A nanobody against a Gemmata phage tail protein

The target was a phage tail protein from Gemmata, possibly just one domain of it.

Target sequence: MSTKQKILKCSDTRTMPFSVPEWGLELHLRTLSGAEWSSVLSKIVELEKKGKGLDSNTMICLHCLSEPNGSRIFADNDFDALASKDGAVLNRIAQAAAVFAGLRGEPEKKSSSVNPG

The site was mostly helical, with a hydrophobic stretch (W37, L41, I44, V45) and more polar ground around E48, N57, N91 and Q95. A loop running from G102 to G105 completed it.

Starting nanobody: QVQLVESGGGLVQAGGSLRLSCAASGRTGSIGATGWFRQAPGKEREFVAAINRKNGSTYYADSVKGRFTISRDNAKNTVYLQMNSLKPEDTAVYYCAAFAWVTEGGRFYVRIYWGQGTQVTVSS

Modelled complex:
């Protein structure tokens, strides 16, 4: 098996456990592929066009909520159903997912460095 | 709270090159990704390229792979799109977009900041 074939055959999706006690579930968060990453950005643009920009949290949850093996729990057509869930829960998931998946900048450092503007 | 200024558009013959710039100012620390979208007359705005702020990963639309390169200069808060081997079908207004995490009314969401756009015209 070539180096190219070894790379393409292996899954490099990372997951981490994430508890959602409000749903009574231990779920996972997943990382996104490069193609998924750009797709999520395009979908957030579409939400903005429809006046639904505040639902970007739901879009992030839709892609980043994961089975232990890294497979998505929700399909694209589940957006409205997922959007019906408690907003504070969706916010908490989306914030953690955005950091884990690399959609957001680094979390606040513990050091007392000056933050450049 | 984030302002974006595009530059570098213009008229170029097919096969030519242009370099677009997107300079960001304001609260740029909230930006998670910066990208380019384009809109040809009568068409919907489409994704061109993006760069992840945290890890520098890049992604491209299939139609521009191998011809366009997105990059950034952290010291200048500027993202560039180098466009080579331009084709007439690349003719469009190019918009810089910054995807930022914001807190408004206790809600975390992704806010999009747009530049005003820069025209790219590729003549045959």

Residues are numbered sequentially along each chain, not by an antibody scheme. All structures and binding effects were calculated, and none was measured. Each design added mutations to the current lead, initially the starting nanobody, and was compared with it.

1. G29D with F108S gave much lower predicted affinity. In CDR1, position 29 had no steady contact before or after. In CDR3, serine gave up the phenylalanine's packing against target Q95, while its backbone bonded to target N91 as well as N57. The nanobody shifted, and its A33 and N52 left target W37. Neither mutation could be blamed individually.

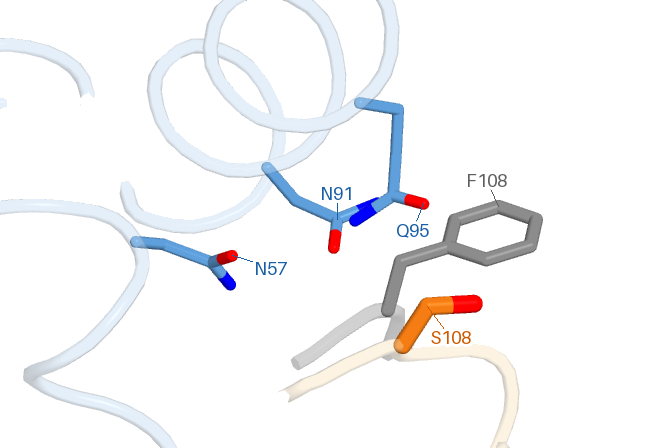
F108S beside target N57, N91 and Q95, with the old side chain in gray, the new one in orange and target residues in blue. These views use one predicted model apiece and draw its polar contacts as dashes; a bond that most other predictions lack is treated as absent in the text.

2. Y109R and I112V, both in CDR3, were strongly disfavored by the calculation. The tyrosine had rested on target L54, which arginine only grazed. The shorter valine kept target E48 but no longer reached I44 or V45. Both changes removed hydrophobic contact, a plausible source of the loss.

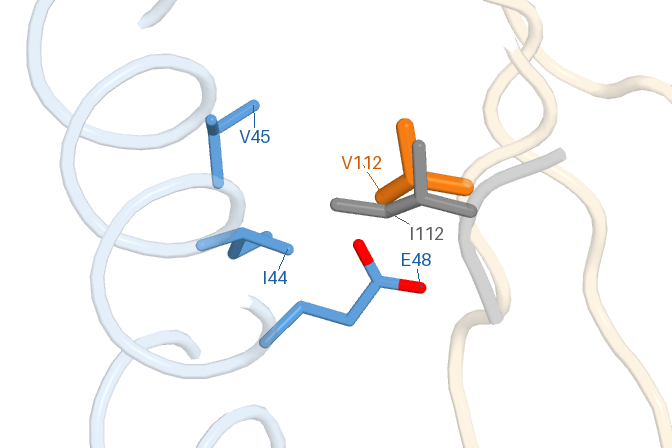
I112V with target I44, V45 and E48.

3. For R107W plus I112M in CDR3, computed binding went down. Tryptophan left the arginine's partner, target L54, for G87, A88 and N91, while methionine kept all the isoleucine's partners. Nanobody V110 lost its backbone hydrogen bond to target S56, which may have mattered.

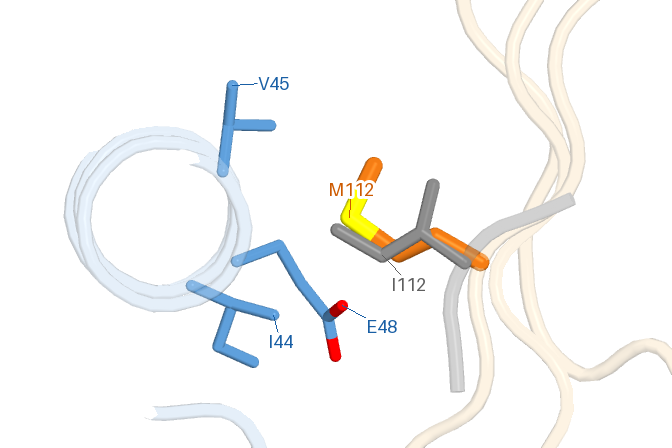
I112M with target I44, V45 and E48.

4. The predicted effect of F99V with I112F was strongly negative. The original CDR3 residues had together covered target L41, I44, V45 and E48. Shrinking one and enlarging the other may have spoiled that fit, but the complex could not be modelled reliably enough to tell.

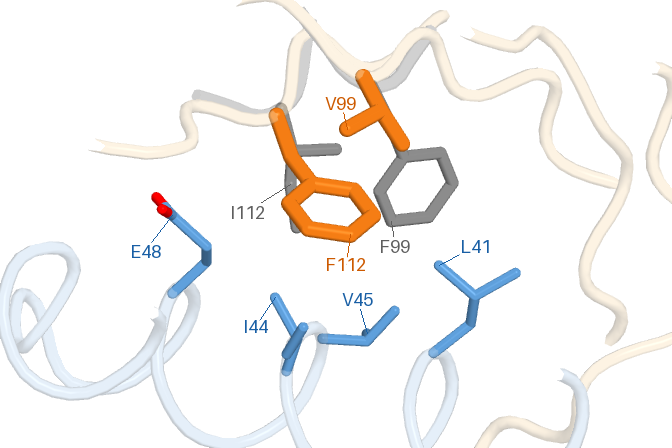
I112F and F99V with target L41, I44, V45 and E48.

5. G32K and F108Y were predicted to be very damaging. G32 in CDR1 had brushed target L103, R104 and G105, and F108 had lain against target Q95. No trustworthy binding position emerged. A long, positive lysine near the target's R104 might have been hard to accommodate, though that was only an inference.

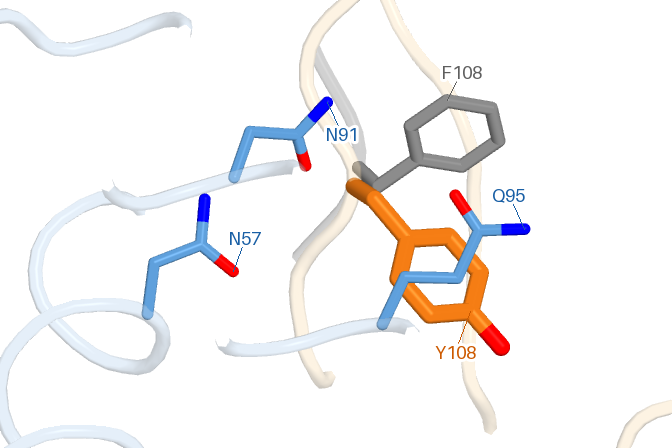
F108Y with target N57, N91 and Q95.

6. With A33I, F108Y and I112P, predicted affinity was higher, and this design became the current lead. Isoleucine in CDR1 extended the alanine's contact with target W37 to L41 and L103, a natural match of hydrophobic side chains. Tyrosine added packing against target R104, while proline kept target V45 and E48 but released I44. Salt bridges also appeared from nanobody K54 to target E106 and from nanobody R111 to target E48. The mutations could only be credited together, but F108Y was evidently acceptable in this company, casting suspicion on G32K in design 5.

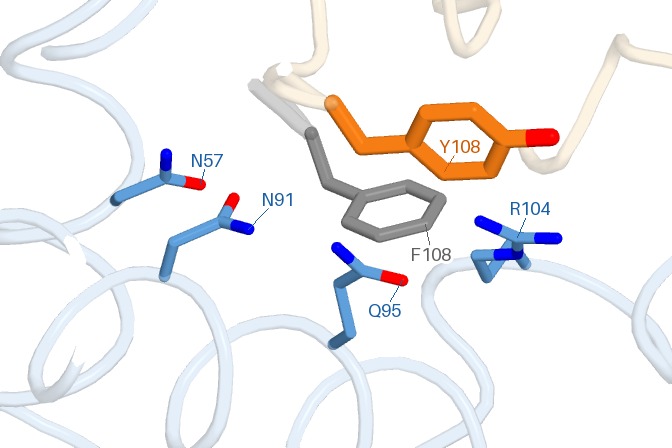
F108Y with target N57, N91, Q95 and R104.

7. F99Y with Y108W lowered predicted affinity. Y99 kept the phenylalanine's packing and added a hydrogen bond to the backbone of target L41. W108 exchanged target R104 for P116, and nanobody K54 lost its salt bridge. The new bond may not have repaid the cost of burying a hydroxyl among hydrophobic residues.

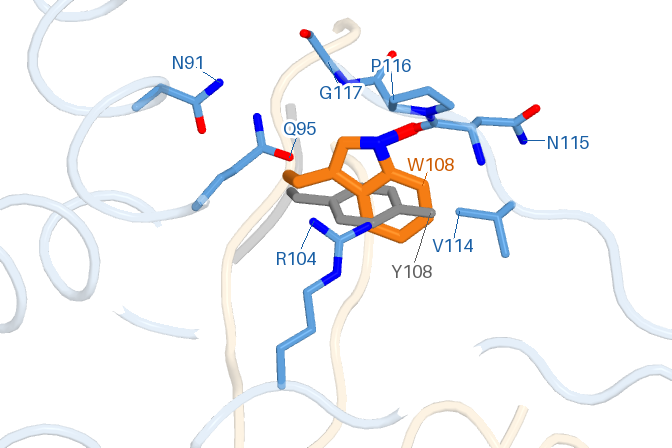
Y108W with target N91, Q95, R104 and the V114 to G117 segment.

8. The calculation favored K54R, R107Y and V110L, and all three entered the current lead. In CDR2, arginine lay against target R104 and G105 in place of the lysine's salt bridge to E106. Y107 retained target L54, spread onto G87, A88 and N91, and hydrogen-bonded to the A88 backbone. L110 kept the backbone bond to target S56 but lost packing on I44. The tyrosine's wider footprint was a plausible contributor: unlike tryptophan in design 3, it reached new surface without leaving target L54.

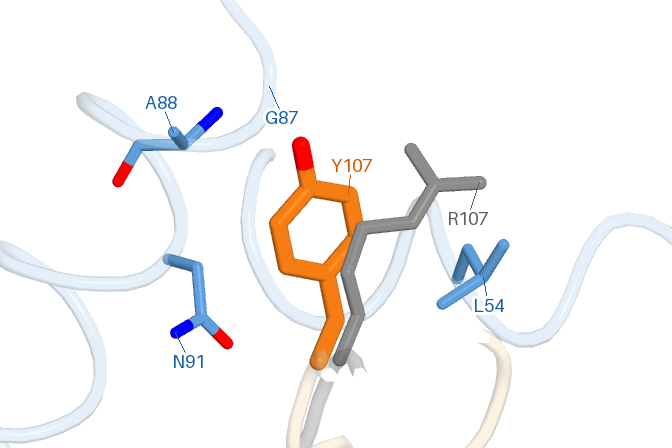
R107Y with target L54, G87, A88 and N91.

9. Computed binding went up with G32A and Y108S, making this the current lead. Alanine's methyl group turned a glancing contact with target L103 into real packing. Serine lost the tyrosine's packing on target Q95 and R104 but hydrogen-bonded to R104, and the backbone bonds to target N57, N91 and Q95 persisted. Position 108 thus seemed not to need a ring. Serine's poor showing in design 1 may have reflected G29D or the different background.

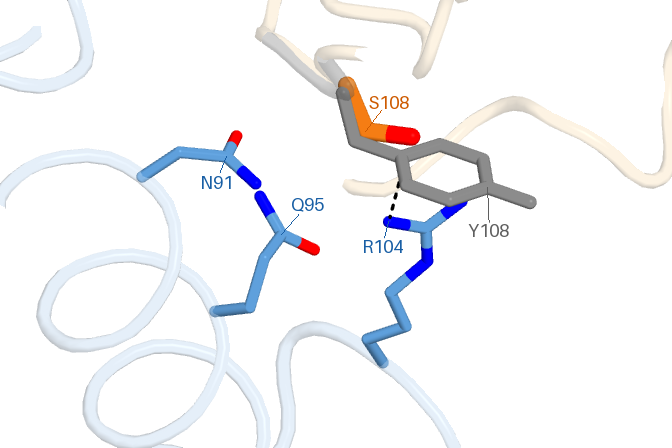
Y108S with target N91, Q95 and R104.

10. R54K, Y109D and L110I together had a negative predicted effect. Lysine lost the arginine's packing on target R104, and aspartate only skimmed target G53 and L54, where the tyrosine had been well seated. Isoleucine replaced the leucine's by then faint contacts with a backbone bond to target S56 and packing on L103. Nanobody Y107 also left target L54, so uncovering that leucine may have outweighed the gains.

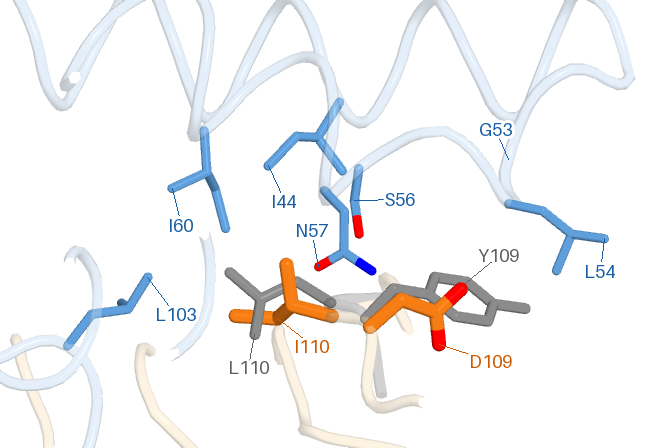
Y109D and L110I with target I44, G53, L54, S56, N57, I60 and L103.

11. The combination of I33W, N52V and Y109N was disfavored by the calculation. Tryptophan reached no partners beyond the isoleucine's. In CDR2, valine touched target L103 but could not make the asparagine's hydrogen bond to the target G102 backbone. N109 kept target L54, lost G53 and bonded to S56 and N57. Nanobody A32 and W101 both lost contacts with target L103, perhaps crowded by their new neighbors.

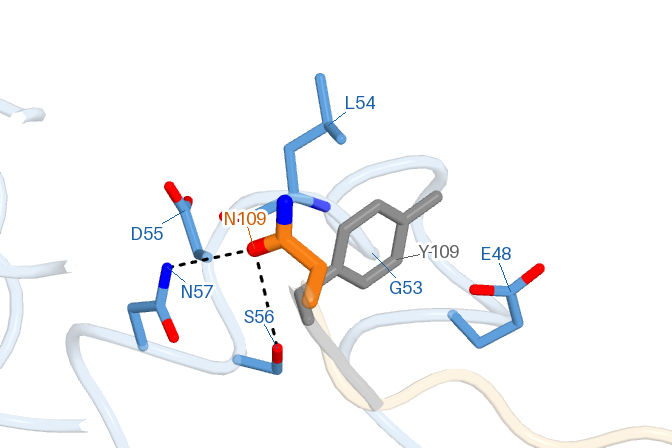
Y109N with target E48 and the G53 to N57 segment.

12. S108E and R111S were predicted to be tolerated, with little net change, and the current lead stayed. Glutamate formed a salt bridge with target R104 but dropped the backbone bond to N91. Serine in CDR3 gave up the arginine's salt bridge and packing with target E48. The gain and losses may have cancelled, or none may have mattered much.

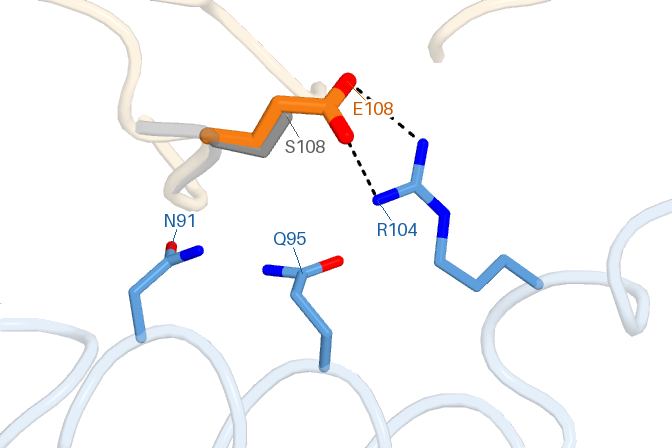
S108E with target N91, Q95 and R104.

13. Predicted affinity was far lower with N55L, F99L and R111Y. In CDR2, L55 firmed up a faint contact with target G102. L99 held target L41 and I44 but fell short of V45, and Y111 replaced the salt bridge to target E48 with a hydrogen bond. Since that bridge had been lost without net harm in design 12, the missing ring at 99 was a likelier cause.

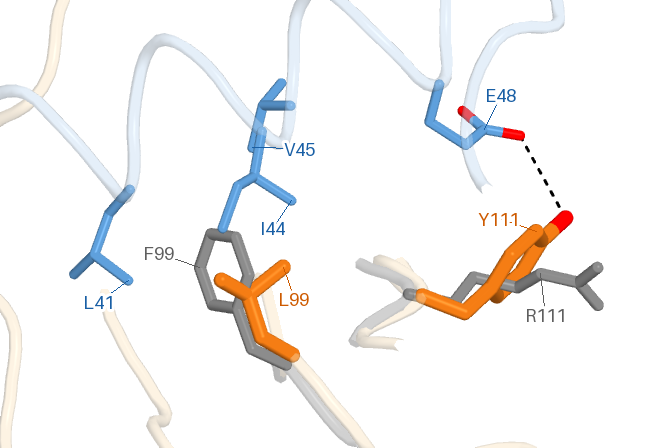
F99L and R111Y with target L41, I44, V45 and E48.

14. N52R, Y109E and P112I sent computed binding sharply down. Arginine traded the bond to the target G102 backbone for one to A101 and lay against W37. Isoleucine regained target I44, but glutamate made only fleeting contact around target L54, which nanobody Y107 also left. As in design 10, an acid probably made a poor cover for this leucine.

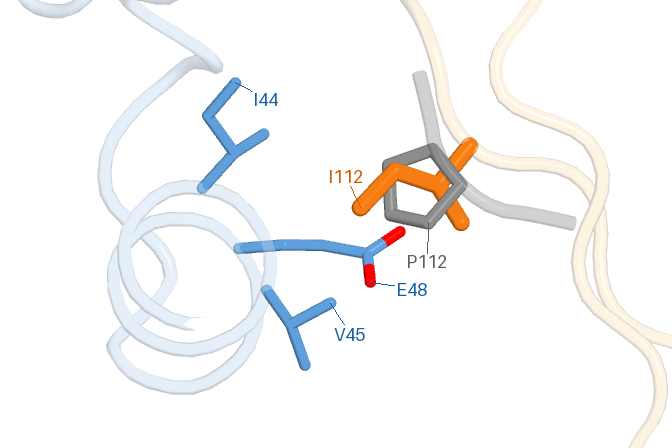
P112I with target I44, V45 and E48.

15. The predicted effect of T103R with S108P was roughly neutral, so neither was carried forward. Position 103 in CDR3, previously without steady contact, now brought a positive charge near target R104. Proline kept the backbone bond to target N57 and replaced the serine's other hydrogen bonds with packing on Q95 and R104. Nanobody Y107 lost target L54 and G87, while nanobody E104 moved onto L54, possibly compensating.

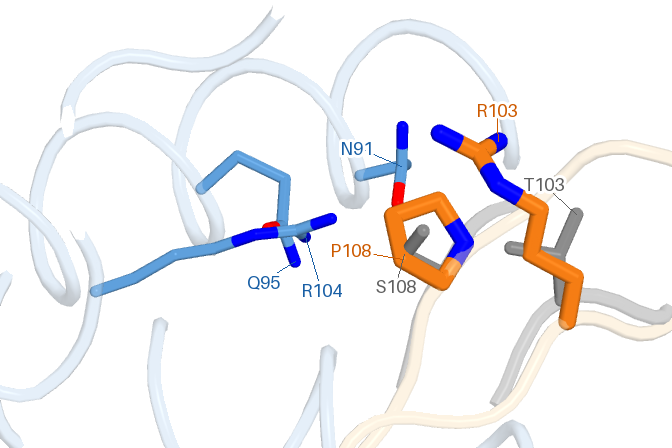
S108P and T103R with target N91, Q95 and R104.

The best design overall was design 9, carrying G32A, A33I, K54R, R107Y, F108S, V110L and I112P. Its interface was modelled with confidence, and its predicted affinity was much higher than the starting nanobody's.

Final nanobody: QVQLVESGGGLVQAGGSLRLSCAASGRTGSIAITGWFRQAPGKEREFVAAINRRNGSTYYADSVKGRFTISRDNAKNTVYLQMNSLKPEDTAVYYCAAFAWVTEGGYSYLRPYWGQGTQVTVSS

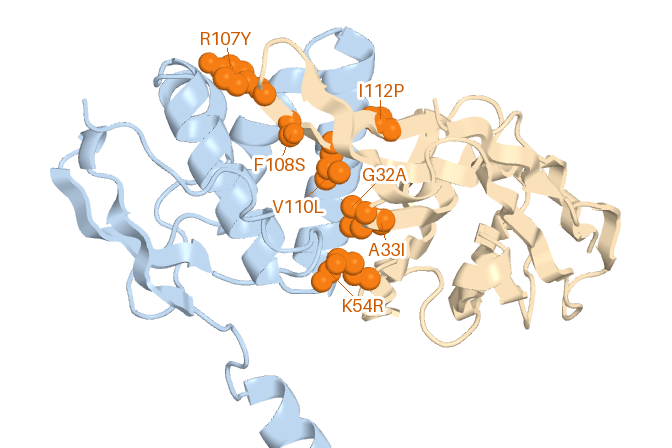
The final complex, with the target in pale blue, the nanobody in pale orange and side chains that differ from the start as orange spheres.

What did this target want? Because mutations always came in groups, the lessons for single positions are inferences. The predictions favored hydrophobic coverage: nanobody F99 on target L41, I44 and V45, a small A32 and an aliphatic I33 against target L103, and tyrosines at 107 and 109 around target L54. Nanobody W101, never mutated, lay against target Q95, A98 and R104. Proline at 112 covered target V45 and E48, while N52 and R54 of the nanobody held the target's G102 to R104 loop.

Position 108 accepted varied side chains, with its backbone bond to target N57 as the common feature, and the salt bridge from nanobody R111 looked negotiable. The calculations argued against replacing nanobody F99 or N52, putting a charged or small polar residue at 109, or placing lysine at 32.